A nanobody against a VapC family toxin from Microcella

An aspartate on one of the target's helices stands out at this site, an acidic side chain met by a cluster of the nanobody's aromatic rings. The target is a VapC family toxin of a type II toxin-antitoxin system from Microcella sp., possibly a single domain of it. The structures and every change in binding described here come from prediction, not measurement.

Target sequence: MRALLDTNTLLWWFQEPSRLTRAQYDTLADERHDIAVSSVSVAEISIKTSIGKLTGAEGITEWIARQGFRELPFANRHALPLADLPLHHRDPFDRMLVAQCIADDLVLITGDRRLSDYAIETIT

Starting nanobody: QVQLVESGGGLVQAGGSLRLSCAASGFIFSNGYKAWYRQAPGKEREWVAAIFGINAITKYADSVKGRFTISRDNAKNTVYLQMNSLKPEDTAVYYCYVYKGRPYWGQGTQVTVSA

Co-folded model of the target and the binder:
Amino acid sequence: MRALLDTNTLLWWFQEPSRLTRAQYDTLADERHDIAVSSVSVAEISIKTSIGKLTGAEGITEWIARQGFRELPFANRHALPLADLPLHHRDPFDRMLVAQCIADDLVLITGDRRLSDYAIETIT
Amino acid sequence: QVQLVESGGGLVQAGGSLRLSCAASGFIFSNGYKAWYRQAPGKEREWVAAIFGINAITKYADSVKGRFTISRDNAKNTVYLQMNSLKPEDTAVYYCYVYKGRPYWGQGTQVTVSA
Repeated sequence: MRALLDTNTLLWWFQEPSRLTRAQYDTLADERHDIAVSSVSVAEISIKTSIGKLTGAEGITEWIARQGFRELPFANRHALPLADLPLHHRDPFDRMLVAQCIADDLVLITGDRRLSDYAIETIT
Repeated sequence: QVQLVESGGGLVQAGGSLRLSCAASGFIFSNGYKAWYRQAPGKEREWVAAIFGINAITKYADSVKGRFTISRDNAKNTVYLQMNSLKPEDTAVYYCYVYKGRPYWGQGTQVTVSA
């Protein structure tokens, strides 16, 4: 399976894994899966840290590397689907992650059921 | 040079059926994202249906669920939209959308549903 973590699921995996559903945990724990983390999520974490809305994630890039998660840069090809994405949800970070899933055929691991309204596969 | 060509549109009575086809040339279809959009006169273009992934997962706009079926034949580089129980509200230009490195759009095919 080729999957992309959303930002909250990424943080919960490292900081509060008891908040994950069984489906989410089993997907992330299976070393056979190709689990990606977007540079969009790292940027969101950095922004939230800078404005005081998040603490304790300073080591996030080292945690990603040690876990063997794949870093996925946000490339121009990922941005192009954004123009045609239905307006189900307004969070620009979430919309960028959805666009990456469309572009790269990724399953989104997310606790936000509203993201299931997009034409992507989700694990919730 | 990539092209998407829609066919199968036309005039049909309410309650009738049409099957749209979108044939691609200039690349080989994969399990990537394919969709149909439509645009009625004076309205914004709206998403209708999509097919994606290795298991051919399909999703539909609420207005067409149970009446429309999207499918694909990767060997023929073609995506289909089977439209059943057509209503006058389904009257629109229907556009094929394929993502492969970037979005590709067809030129559109007219569907007109008479009362």

Numbering runs sequentially along each chain and follows no antibody scheme. The aspartate is D84, and in the starting model the binder's Y37, Y97 and W105 lie against it, with Y37 also hydrogen bonding to its backbone. Along the same helical stretch, the binder's Y99 and P103 meet the target's R77, L80 and P81. The rest of the interface centres on the target's loop from Y118 to E121, which faces the binder's Y33, W47, F52, I57 and K59. Each candidate is made from the current lead, the best design so far, and compared with it.

1. Y to F at position 97, in CDR3, has a strongly negative predicted effect. The binder's Y97 rests against the target's D84, while the phenylalanine version yields no reliable model of the complex. Only a hydroxyl is removed, which suggests that the aspartate needs a polar partner here. The starting design remains the current lead.

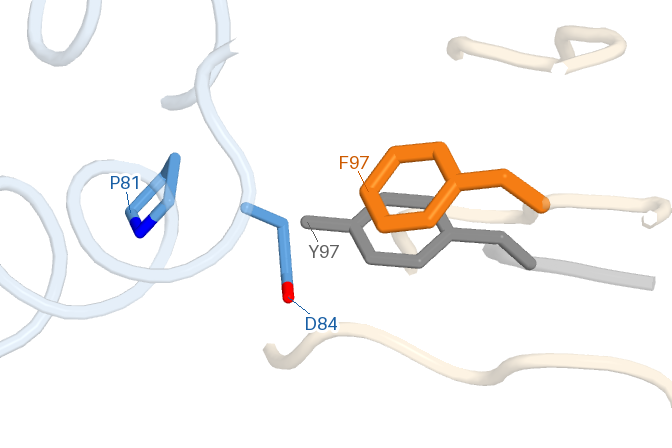
Y to F at position 97 near the target's P81 and D84, with the old side chain in gray, the new one in orange and target residues in blue. The close-ups each come from a single predicted structure, whose polar contacts are dashed; the text counts only contacts that most of the models share.

2. With Y to R at position 33, in CDR1, the candidate is far inferior by the score. The tyrosine lies against the target's I102 and A119, and with arginine the binder cannot be placed with confidence. A flexible, charged side chain is probably a poor substitute for a ring on these nonpolar residues. Y33 stays.

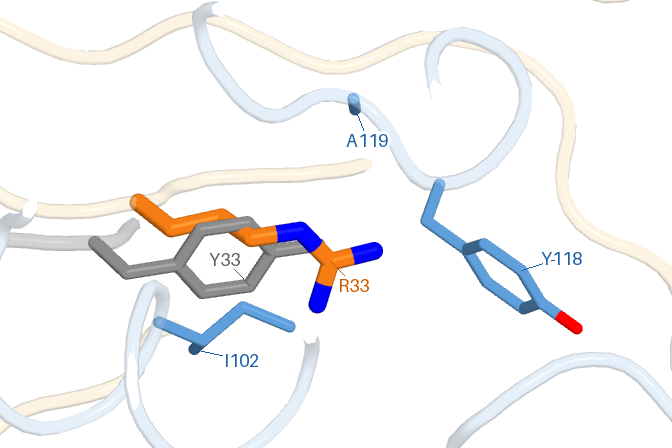
Y to R at position 33, shown with the target's I102, Y118 and A119.

3. I to T at position 28, also in CDR1, is superior by the score. Neither residue makes lasting contact with the target, so the contacts do not explain the gain. A smaller, more polar side chain may suit the loop itself. The current lead now carries T28.

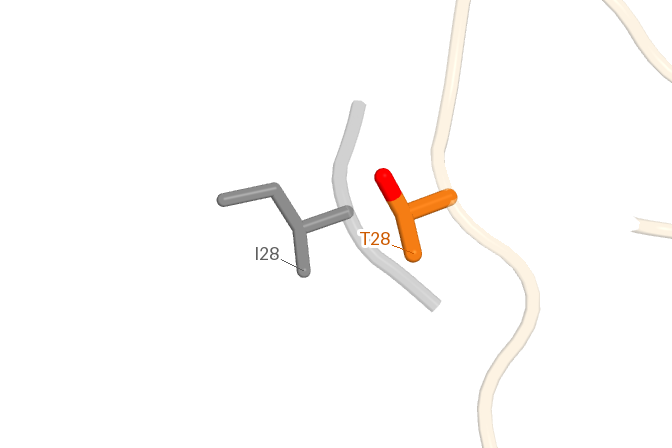
I to T at position 28, with no target residue near enough to be drawn.

4. For Y to I at position 97, the predicted effect is strongly negative. In the model of the current lead, Y97 both lies against the target's D84 and hydrogen bonds to it. Isoleucine has neither a ring nor a hydrogen bond donor in its side chain, and no dependable pose emerges. The result fits the idea that the hydroxyl matters, and the tyrosine is kept.

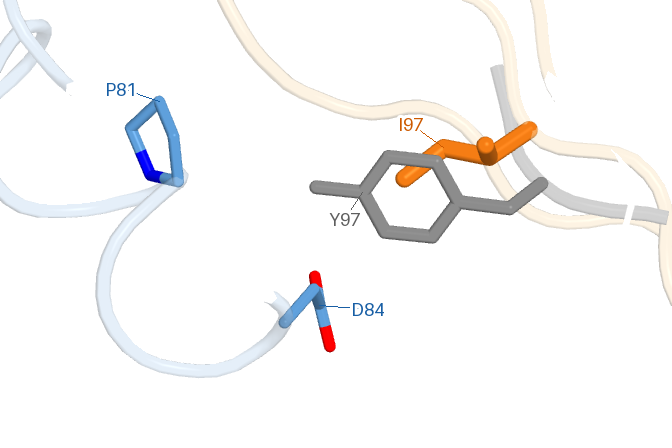
Y to I at position 97 beside the target's P81 and D84.

5. Y to I at position 99, in CDR3, leaves the score essentially level. The tyrosine hydrogen bonds to the backbone of the target's R77 and touches P81 and A103. Isoleucine keeps only the contact with P81, which the binder's P103 now also reaches. The bond to R77 therefore seems dispensable, in contrast to the one that Y97 makes with D84. The current lead is unchanged.

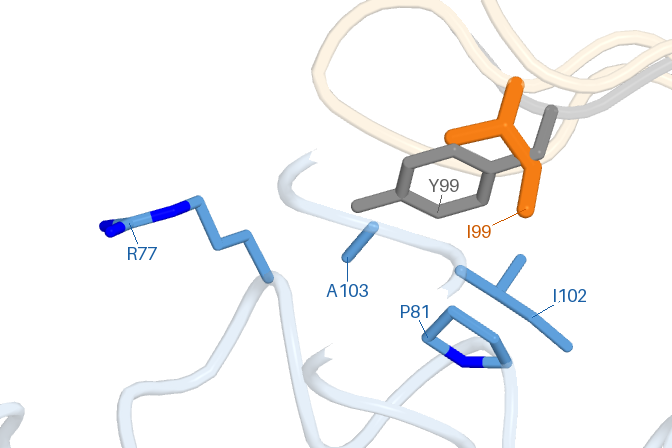
Y to I at position 99 among the target's R77, P81, I102 and A103.

6. Y to L at position 97 makes the candidate far inferior by the score. The tyrosine's hydrogen bond and close fit to the target's D84 give way to a complex that cannot be modelled reliably. Phenylalanine, isoleucine and leucine differ in shape but all lack the hydroxyl, so its loss is the simplest explanation for their shared result. Y97 is retained.

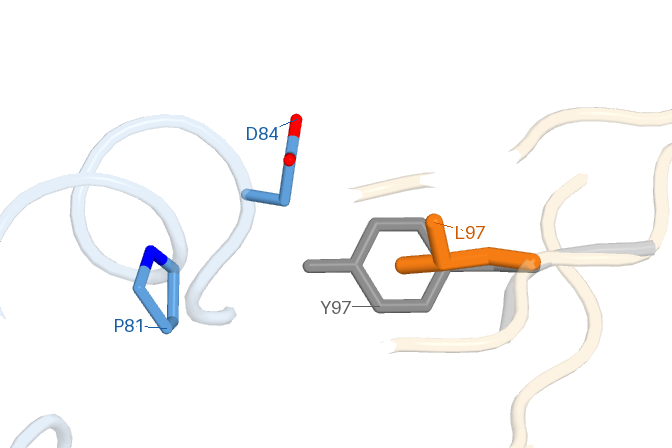
Y to L at position 97, overlaid on the earlier design's pose, with the target's P81 and D84.

7. The predicted effect of K to R at position 59, in CDR2, is strongly negative. The lysine hydrogen bonds to the backbone of the target's S116 and runs along D117, Y118 and A119, whereas arginine leaves the placement of the binder uncertain. Since the positive charge is preserved, shape is the likely cause. A compact amino group may fit against this backbone where a broad, flat guanidinium does not. The current lead keeps K59.

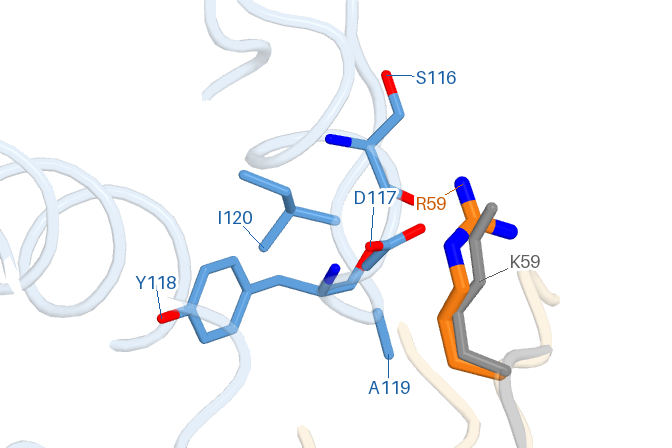
K to R at position 59, set on the earlier design's pose, along the target's S116 to I120.

8. Y to F at position 33 is inferior by the score. In the current lead the tyrosine touches the target's I102, and phenylalanine touches both I102 and A119, so lost contacts do not account for the decline. The ring seems sufficient to hold a pose, while the hydroxyl adds something that does not appear as a bond to the target. The mutation is dropped.

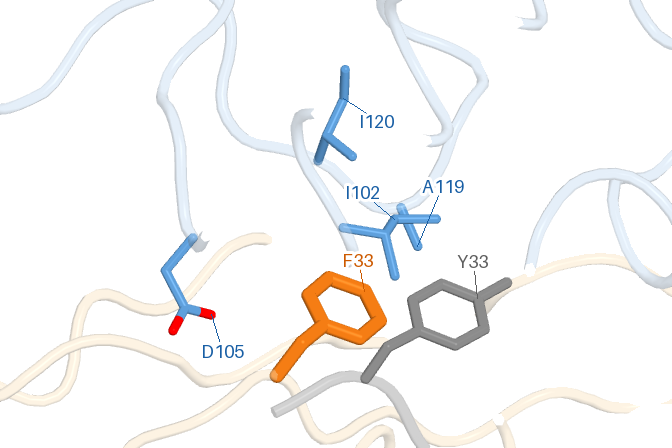
Y to F at position 33 with the target's I102, D105, A119 and I120.

9. A to G at position 50, in CDR2, has a strongly negative predicted effect. The alanine only grazes the target's A119, yet with glycine there is no trustworthy pose. So light a contact hardly explains so large a loss. The methyl group may support neighbouring binder side chains, or glycine may loosen the strand. A50 remains.

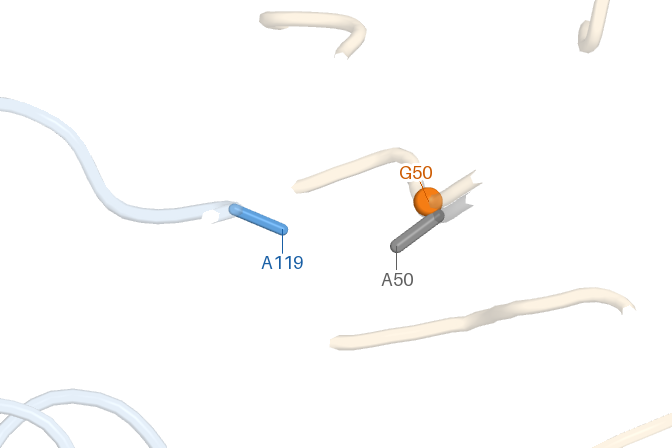
A to G at position 50 opposite the target's A119.

10. Y to L at position 99 and R to Q at position 102, made together in CDR3, give a candidate that is superior by the score. Leucine gives up the hydrogen bond to the target's R77, keeps P81 and A103, and adds I102. The binder's residue 102 only brushes the target's L80, whether as arginine or glutamine. Leucine plausibly fits this nonpolar patch well, reaching more of it than isoleucine does, but removing the arginine's charge could also help, and neither mutation is tested alone. Both enter the current lead.

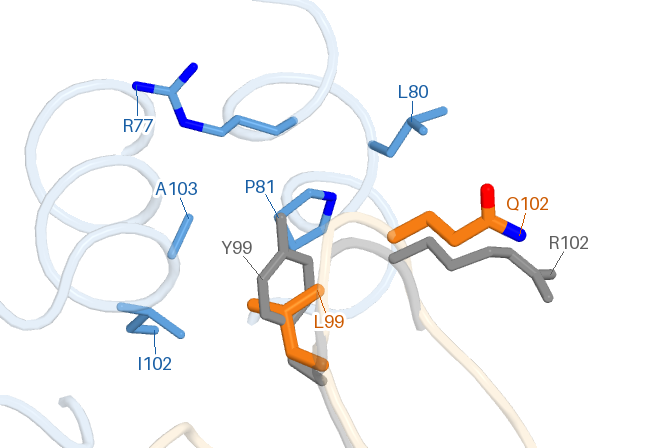
Y to L at position 99 and R to Q at position 102, with the target's R77, L80, P81, I102 and A103.

11. G to M at position 53, in CDR2, is far inferior by the score. The glycine sits at the edge of contact with the target's D105, and the methionine version has no convincing pose. There may be too little room for a side chain, or the loop may need a backbone conformation that favors glycine. G53 is kept.

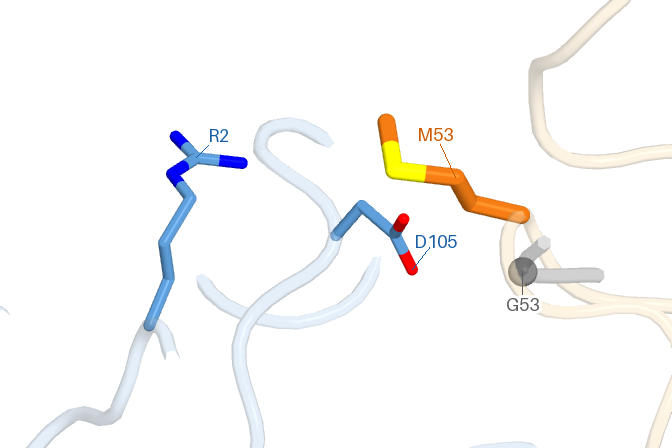
G to M at position 53, placed on the earlier design's pose, near the target's R2 and D105.

12. For Y to W at position 33, the predicted effect is strongly negative. Tyrosine covers the target's I102 and A119 in the current lead, but tryptophan produces no reliable complex. Aromatic character alone is evidently insufficient, and the larger double ring may overfill the space. The tyrosine stays.

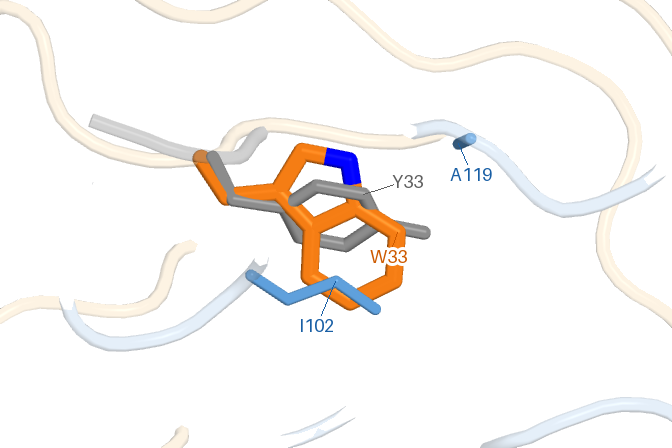
Y to W at position 33 next to the target's I102 and A119.

13. F to Q at position 52, in CDR2, combined with L to F at position 99, is far inferior by the score. Residue 52 leaves the target's A119 and I120 and instead hydrogen bonds to D105 and the backbone of C101 and I102. F99 keeps the leucine's contacts and adds L80. Elsewhere, the binder's N55 bonds to E121 and its K59 lies against Y118. These added contacts do not explain the loss. Glutamine's departure from the A119 loop may be costly, or the ring at 99 may crowd its patch, but the effects cannot be separated. Neither mutation is carried forward.

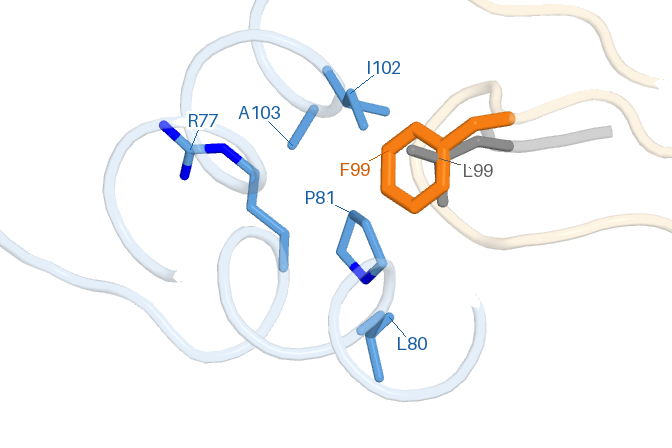
L to F at position 99 with the target's R77, L80, P81, I102 and A103.

14. F to N at position 52 has a positive predicted effect. Where phenylalanine lies against the target's A119 and I120, asparagine stays on A119 and hydrogen bonds to its backbone. The binder's I57 now reaches A119 and I120, and its W47 meets H88. The short amide probably satisfies an exposed backbone group while letting its neighbours settle closer. Glutamine, longer by a methylene, bonds elsewhere in the previous candidate, so reach may matter as much as polarity. N52 joins the current lead.

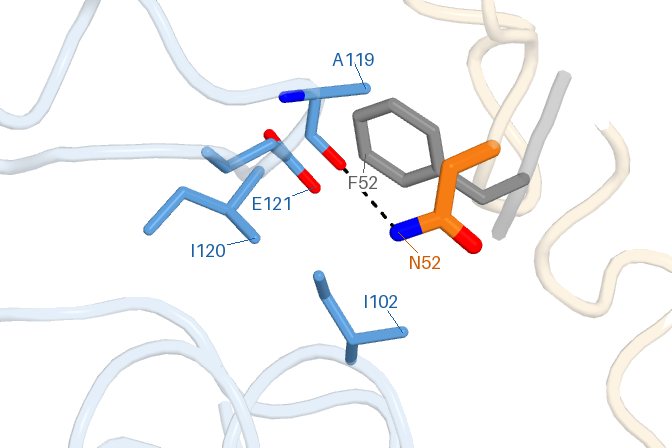
F to N at position 52 with the target's I102, A119, I120 and E121.

15. With G to L at position 53, the candidate is far inferior by the score. Glycine's faint contact with the target's D105 disappears, leucine finds no stable partner, and the binder's I54 moves against D105 instead. This suggests that the loop rearranges, bringing a nonpolar side chain up to an acidic one. Together with the methionine result, it points to a position with little tolerance for bulk. Glycine is retained.

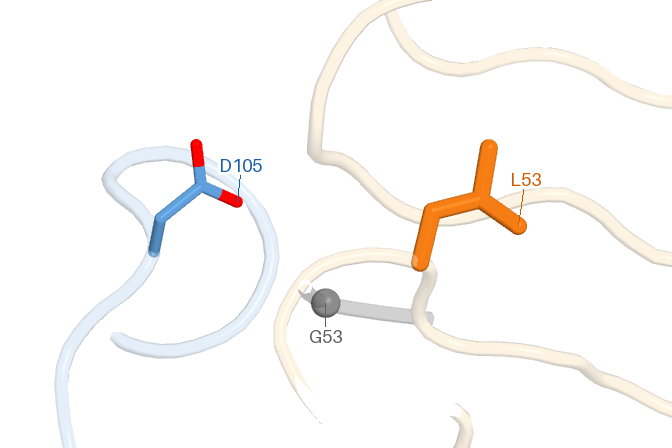
G to L at position 53 near the target's D105.

16. The predicted effect of Y to K at position 33 is strongly negative. The tyrosine's contacts with the target's I102 and A119 are replaced by a pose too uncertain to interpret. As with arginine, a charged, flexible chain appears ill suited to this nonpolar surface. Y33 stays in the current lead.

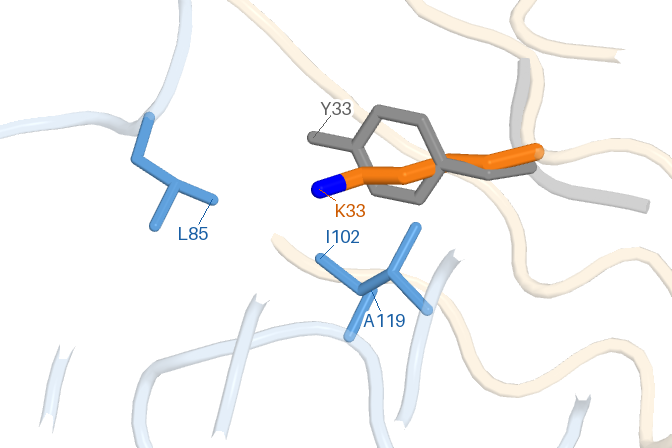
Y to K at position 33, superposed on the earlier design's pose, with the target's L85, I102 and A119.

The best design overall is candidate 14, which carries I to T at position 28, F to N at position 52, Y to L at position 99 and R to Q at position 102. It is far superior to the start by the score, and its interface is predicted with confidence.

Final nanobody: QVQLVESGGGLVQAGGSLRLSCAASGFTFSNGYKAWYRQAPGKEREWVAAINGINAITKYADSVKGRFTISRDNAKNTVYLQMNSLKPEDTAVYYCYVLKGQPYWGQGTQVTVSA

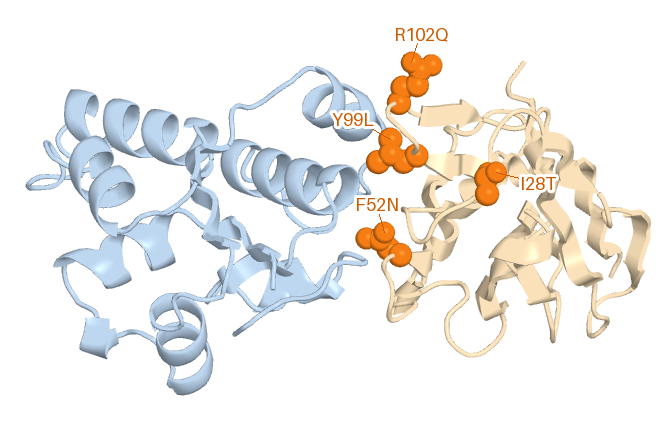
The final complex, with the target in pale blue, the binder in pale orange and the side chains that differ from the start as orange spheres.

Against this target, the predictions favor a tyrosine at binder position 97 that can hydrogen bond to D84. The framework residues Y37 and W105 complete that contact, and W47 covers the target's P86 and H88, although none of these framework positions is varied here. Along the target's S116 to E121, the models favor side chains that reach the backbone, with lysine at 59 for S116 and asparagine at 52 for A119. They are supported by the binder's I57, and by N55 bonding to E121. The nonpolar surface of the target's P81, I102, A103 and A119 is best served by tyrosine at 33 and by leucine at 99, the latter tested only alongside glutamine at 102. Threonine at 28 is favored without any steady contact.

The predictions disfavor purely nonpolar side chains at 97, charge or a larger ring at 33, arginine at 59, glycine at 50 and bulk at 53. Even the loss of the hydroxyl at 33 carries a predicted cost, and extra contacts alone do not signal a better design.